User: How does this minibinder sit on its target, a DUF3263 domain-containing protein from Ilumatobacteraceae?

Target: MLSERHAAMLDFERSWWSNEEPRDQVVRARFQCSPEEYHAELAAVLADPDALGHDPLVVRRLKRLRLRARKLRIDRDATAGSGDTGPA

Starting binder: MPKRKKKHRGRGGGDKGIKKIDLREEIIELIKRIAEMLEILRDLLRELIEDPSLSKKERKELLEEIIQIIKKIKKLVKEVKELEKEAQ

A model of the two together, with the target as the first chain:
Amino acid sequence: MLSERHAAMLDFERSWWSNEEPRDQVVRARFQCSPEEYHAELAAVLADPDALGHDPLVVRRLKRLRLRARKLRIDRDATAGSGDTGPA
Amino acid sequence: MPKRKKKHRGRGGGDKGIKKIDLREEIIELIKRIAEMLEILRDLLRELIEDPSLSKKERKELLEEIIQIIKKIKKLVKEVKELEKEAQ
Repeated sequence: MLSERHAAMLDFERSWWSNEEPRDQVVRARFQCSPEEYHAELAAVLADPDALGHDPLVVRRLKRLRLRARKLRIDRDATAGSGDTGPA
Repeated sequence: MPKRKKKHRGRGGGDKGIKKIDLREEIIELIKRIAEMLEILRDLLRELIEDPSLSKKERKELLEEIIQIIKKIKKLVKEVKELEKEAQ
């Protein structure tokens, strides 16, 4: 069962861009943790199968974004070592 | 009295220069936020095109999110234009 805190984190991730304040500022004020702590906790939320039941759209979105970010980091590390690898 | 002109407007340029620096910083921050919103919009459009798991309800919700972020981007661009006029 998803906690109220974890549900609120998913709700925030769905609409954070609509706030006037920067994301990290809202994270600190609303969730009382550093952005690094929030990022780690969000990863645990995404691994919880109850998160999918709460908001499948945002969960799939966040998983896709995290995979893309990881791939981009891997591609940049490989390019810095040996040059262009072709596939973006 | 030529010496009294010395106290006339000793920092007039400095005062207007400070206001223009503040406006320029606001413009830069708005442009950064617009860039962030455009990245989000791109990811939402990609989701709409590429996610085969979207239900009819989820597709409608995603379209509504896309509409709202476009409205936000338009508002931010308008604010940049207004601030740029003031900074002239």

Model: The binder's second and third helices meet an arginine-rich face. Its Met37, Ile40 and Ile69 rest against target Trp17, while its acidic residues pair with target Arg14, Arg60 and Arg61. All structures and binding effects here come from calculation rather than measurement.

User: What happens with serine in place of the binder's Lys6 and glutamine in place of its Glu47?

Model: Predicted affinity increases greatly, and this variant becomes the reference. Position 6 makes no lasting contact either way. In the second helix, Glu47 forms a salt bridge with target Arg61, whereas glutamine packs against and hydrogen-bonds to both Arg61 and Leu57, the latter through its backbone. The amide can donate hydrogen bonds as well as accept them, which probably explains the gain.

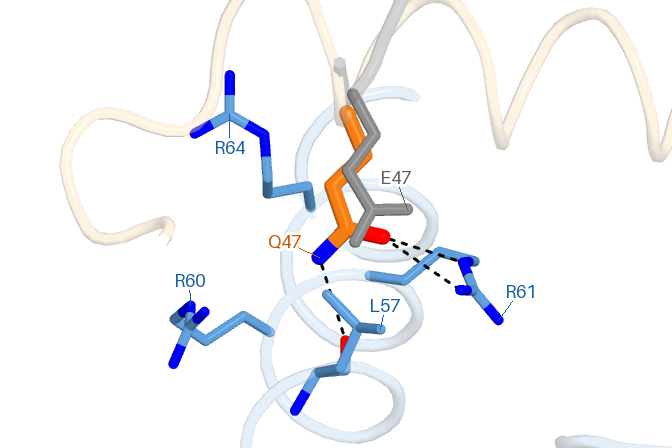
Glutamine in place of Glu47 near target Leu57, Arg60, Arg61 and Arg64, with the old side chain gray, the new orange and target residues blue. Throughout, dashed lines are the polar contacts of just the one model drawn; some don't hold up in repeat predictions, and the text doesn't count them.

User: And glutamate in place of Asp51, with lysine in place of Ser53?

Model: Predicted affinity is about the same, so the reference stays. In the binder's loop, the longer glutamate pairs with target Arg64 as well as Arg60, but lysine gives up serine's contact with Arg60. The effects may cancel.

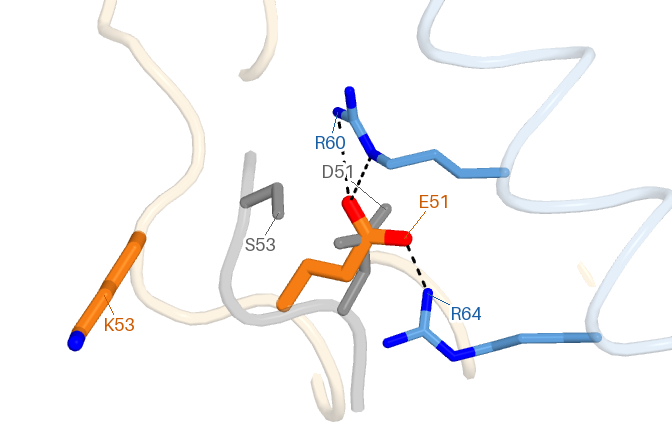
Glutamate in place of Asp51 and lysine in place of Ser53, with target Arg60 and Arg64.

User: What about asparagine in place of Asp51, valine in place of Leu54 and aspartate in place of Glu58?

Model: This is predicted to weaken binding greatly. Both salt bridges to target Arg60 disappear, plausibly because asparagine is uncharged and aspartate too short. Valine also loses leucine's glancing contact with target Leu57 and Arg60.

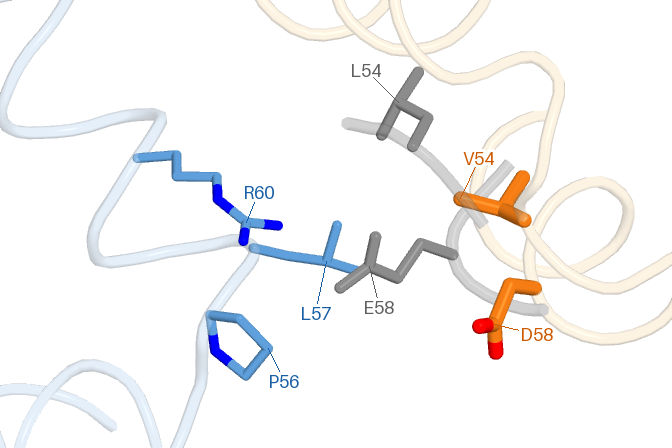
Aspartate in place of Glu58 and valine in place of Leu54, with target Pro56, Leu57 and Arg60.

User: Tryptophan in place of Leu44 and tyrosine in place of Glu58?

Model: The calculation strongly disfavors them, and yields no reliable bound arrangement. In the reference, Leu44 lies against target Arg61 and Glu58 pairs with target Arg60. Bulky rings could crowd these sites, and tyrosine removes a useful charge.

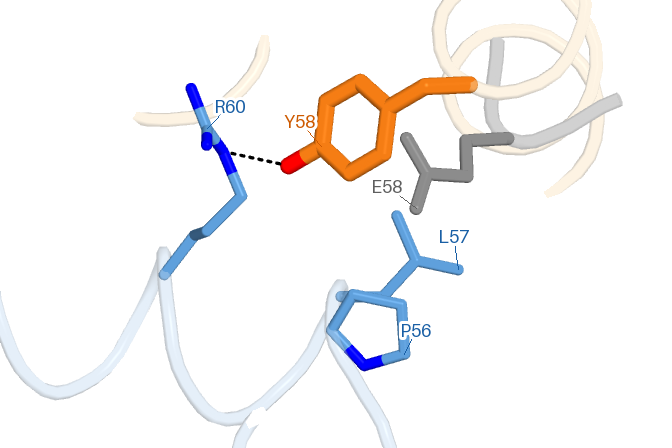
Tyrosine in place of Glu58, with target Pro56, Leu57 and Arg60.

User: How do aspartate in place of Glu50 and valine in place of Glu61 fare?

Model: Predicted affinity hardly changes. Position 50 trades a salt bridge with target Arg64 for a backbone hydrogen bond. In the third helix, valine gives up the bridge to target Arg14 but touches target Leu57, so nonpolar packing may compensate.

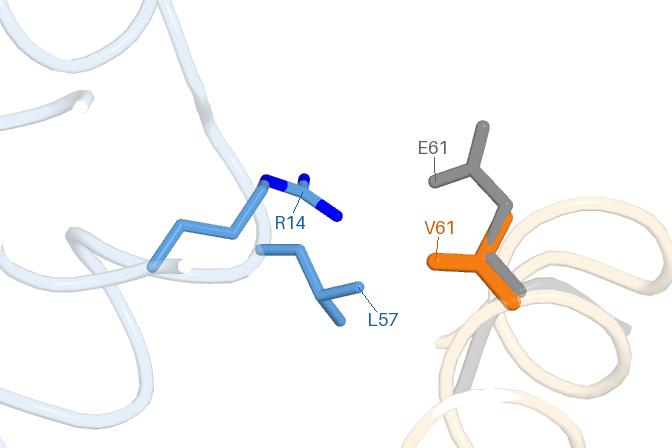
Valine in place of Glu61, with target Arg14 and Leu57.

User: And lysine in place of Arg33, again with valine in place of Glu61?

Model: Predicted affinity stays level. Like arginine, lysine donates hydrogen bonds to the backbone of target Trp17 and Asn19. Valine makes the same trade as before.

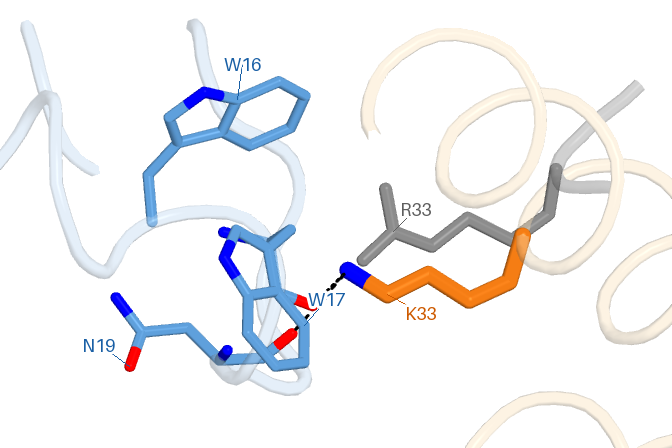
Lysine in place of Arg33, with target Trp16, Trp17 and Asn19.

User: Asparagine in place of Glu50 and aspartate in place of Glu65?

Model: The calculation shows no real preference. Asparagine exchanges the salt bridge to target Arg64 for a backbone hydrogen bond. The shorter aspartate keeps target Arg14 but loses Arg61, suggesting that both lost bridges are dispensable.

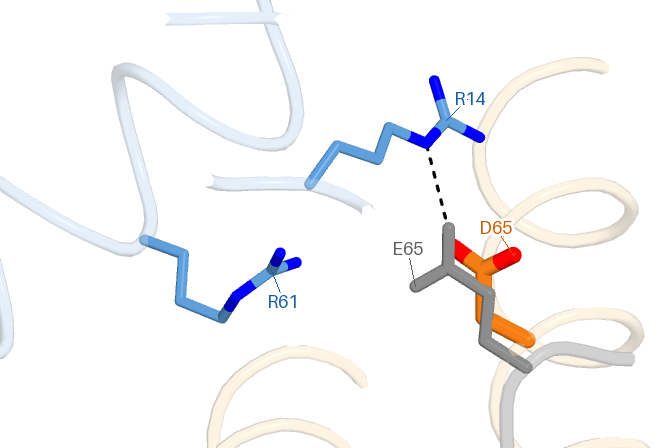
Aspartate in place of Glu65, with target Arg14 and Arg61.

User: What of leucine in place of Glu36, glutamine in place of Leu44 and tryptophan in place of Ile69?

Model: Predicted affinity decreases sharply, and the binder's placement becomes uncertain. The original residues pack against target Trp16, Arg61 and Trp17, respectively. A polar residue at 44 or a large ring at 69 might spoil that fit, but the effects cannot be separated.

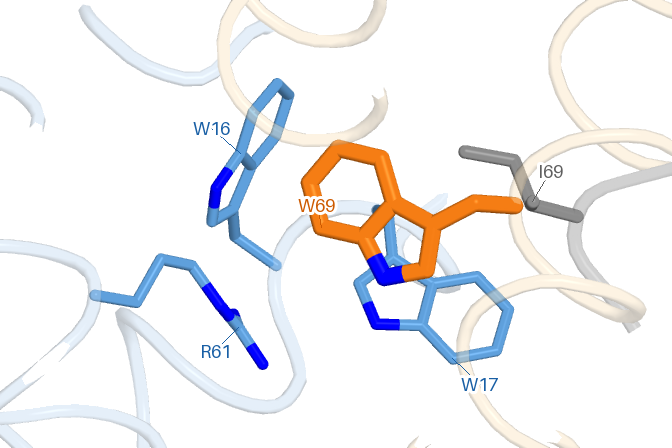
Tryptophan in place of Ile69, with target Trp16, Trp17 and Arg61.

User: Glutamate in place of Arg46, leucine in place of Glu58 and serine in place of Glu61?

Model: Predicted affinity is much lower. Position 46 leaves the like-charged target Arg68 to pair with Arg64, and serine reduces the target Arg14 bridge to a hydrogen bond. Leucine touches target Pro56 and Leu57 but cannot form a salt bridge with Arg60. Since losing the bridge from 61 is tolerated elsewhere, position 58 is the likelier cause.

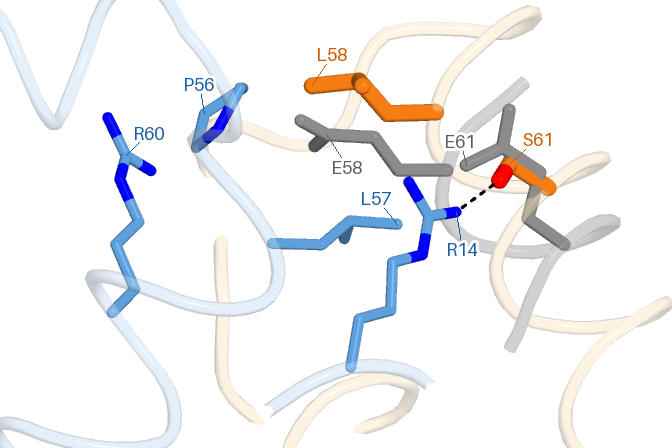
Leucine in place of Glu58 and serine in place of Glu61, with target Arg14, Pro56, Leu57 and Arg60.

User: What about leucine in place of Ile40, asparagine in place of Asp43 and alanine in place of Lys85?

Model: These are predicted to strengthen binding, and all three carry forward into the new reference. Position 40 still packs against target Trp16 and Trp17, position 43 still meets target Leu65, and position 85 stays clear of the target. A neutral amide may suit a leucine neighbor better than a charge does, but the contacts offer no clear explanation.

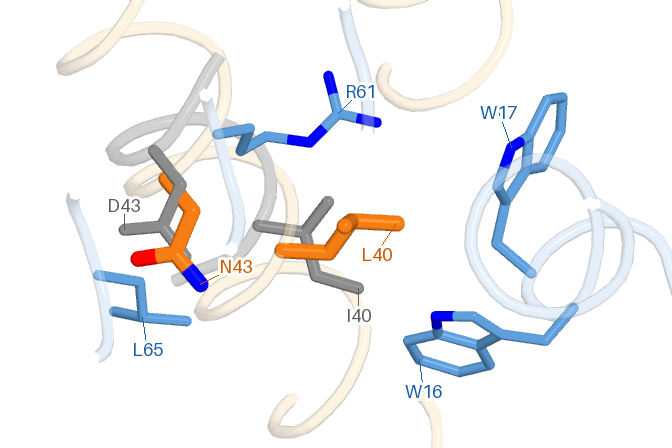
Leucine in place of Ile40 and asparagine in place of Asp43, with target Trp16, Trp17, Arg61 and Leu65.

User: Histidine in place of Asn43, tyrosine in place of Leu54 and arginine in place of Leu62?

Model: Predicted affinity decreases greatly, with no dependable model of the complex. In the reference, Asn43 meets target Leu65, Leu54 grazes target Leu57 and Arg60, and the binder's Leu62 packs against that same Leu57. Added bulk, or positive charge near the target's arginines, could be responsible.

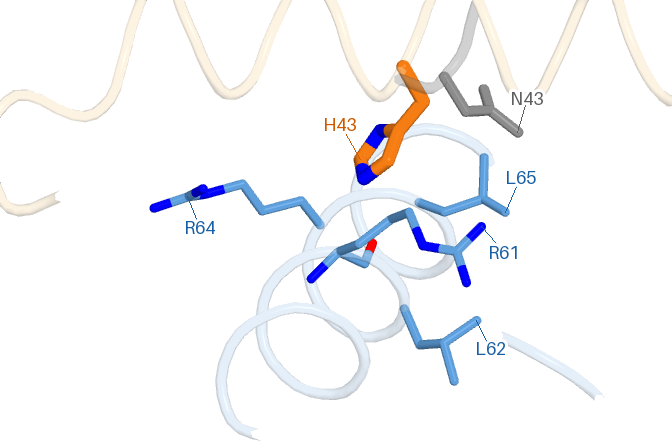
Histidine in place of Asn43, with target Arg61, Leu62, Arg64 and Leu65.

User: Histidine in place of Arg33, valine in place of Asn43 and tryptophan in place of Glu58?

Model: The set is heavily disfavored by the calculation. Histidine loses the hydrogen bonds to the backbone of target Asn19 and Glu20, while valine keeps target Leu65 and adds Arg61. Tryptophan rests on target Pro56 and Leu57, leaving the Arg60 bridge broken. Again, packing seems a poor replacement for Glu58's charge.

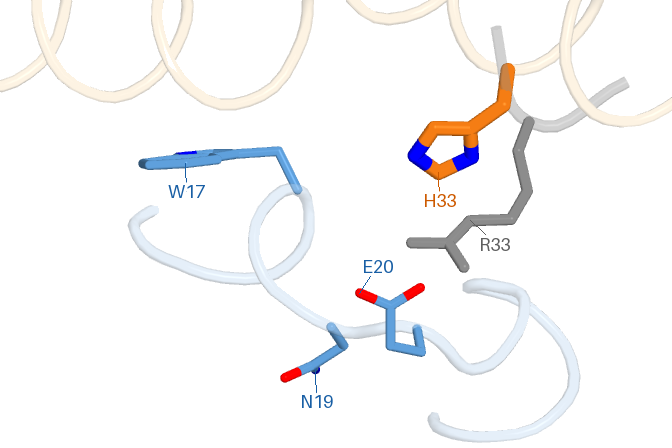
Histidine in place of Arg33, with target Trp17, Asn19 and Glu20.

User: And methionine in place of Pro52, with asparagine in place of Lys72?

Model: Predicted affinity is lower. Lysine hydrogen-bonds to the backbone of target Ser18 and Asn19, whereas the shorter asparagine only packs against target Trp17. Methionine loses proline's faint contact with target Arg64 and may loosen the binder's loop. Either could matter.

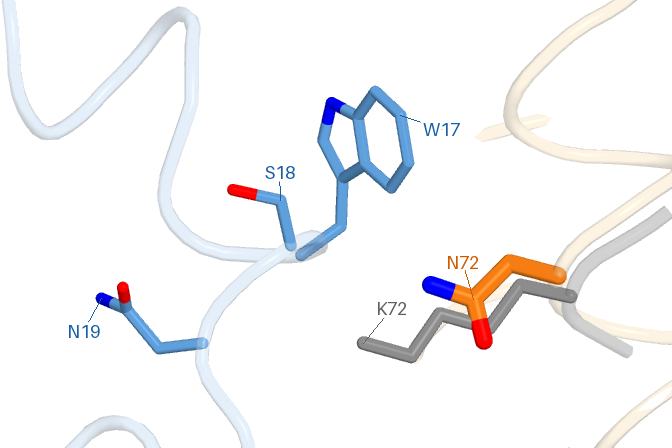
Asparagine in place of Lys72, with target Trp17, Ser18 and Asn19.

User: Lysine in place of Arg46, arginine in place of Gln47 and arginine in place of Lys72?

Model: These are predicted to weaken binding severely, and no trustworthy arrangement emerges. Positions 46 and 72 remain positive, but arginine at 47 replaces the amide that bonds to target Leu57 and Arg61. Repulsion from Arg61 is a plausible cause.

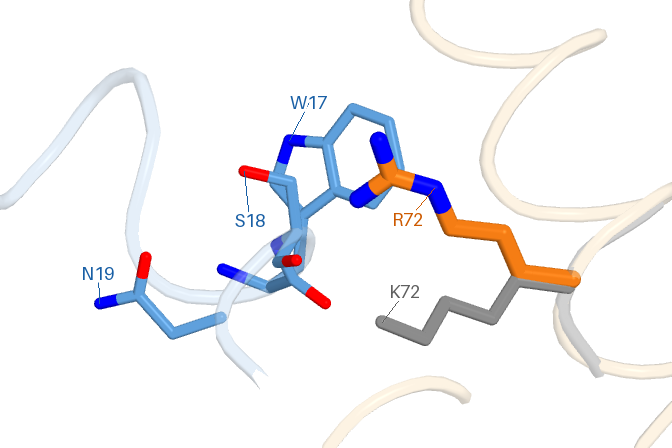
Arginine in place of Lys72, laid onto the reference's pose, with target Trp17, Ser18 and Asn19.

User: Methionine in place of Arg33, with arginine in place of Lys72?

Model: Predicted affinity is essentially unchanged. Arginine preserves the bonds to the backbone of target Ser18 and Asn19, which points to 46 or 47 for the previous loss. Methionine swaps Arg33's hydrogen bonds for contact with target Pro22, so those bonds seem optional.

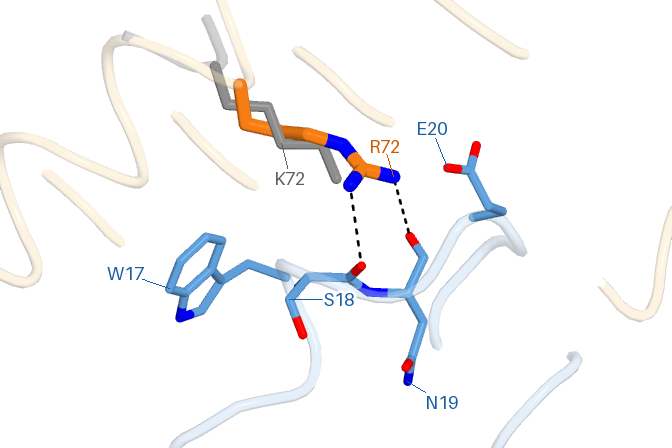
Arginine in place of Lys72, with target Trp17, Ser18, Asn19 and Glu20.

User: Threonine in place of Arg4 and valine in place of Ile69?

Model: The calculation rates this much like the reference. Position 4, in the first helix, has no persistent target contact either way, and the smaller valine still packs against target Trp17.

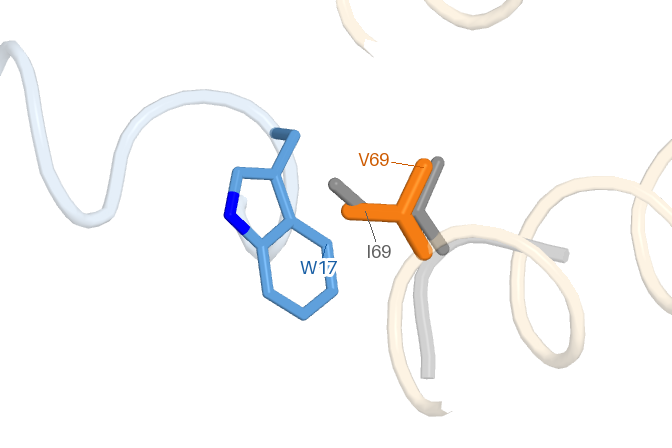
Valine in place of Ile69, with target Trp17.

User: Which design is best overall?

Model: The reference carrying Ser6, Leu40, Asn43, Gln47 and Ala85 has a confidently modelled interface and much higher predicted affinity than the start.

Final binder: MPKRKSKHRGRGGGDKGIKKIDLREEIIELIKRIAEMLELLRNLLRQLIEDPSLSKKERKELLEEIIQIIKKIKKLVKEVKELEAEAQ

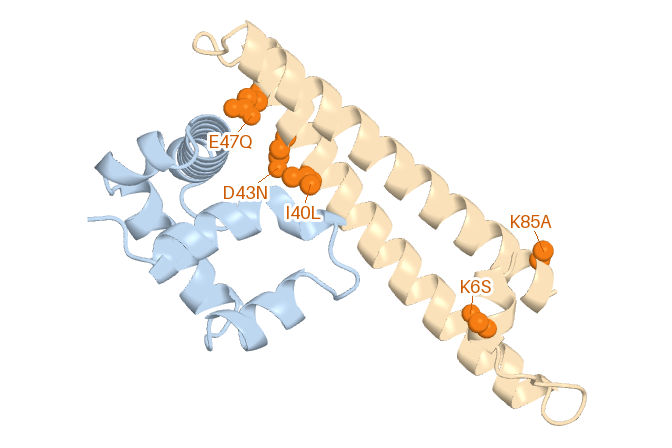
The final complex, with the target pale blue, the binder pale orange and side chains that differ from the start as orange spheres.

User: What does this target want from a binder?

Model: The predictions favor glutamine at binder position 47, bonding to target Leu57 and Arg61, and acids at 51 and 58 facing target Arg60. Every variant replacing Glu58 is strongly disfavored, though none changes it alone. They also favor aliphatic side chains at 37, 40 and 69 against target Trp17, leucine at 44 and 62, and lysine or arginine at 72 reaching the target's backbone. Positions 33, 50, 61 and 65 appear more forgiving. Judging from combined substitutions, the things to avoid are large rings at 44, 58 and 69, and positive charge at 47 or 62.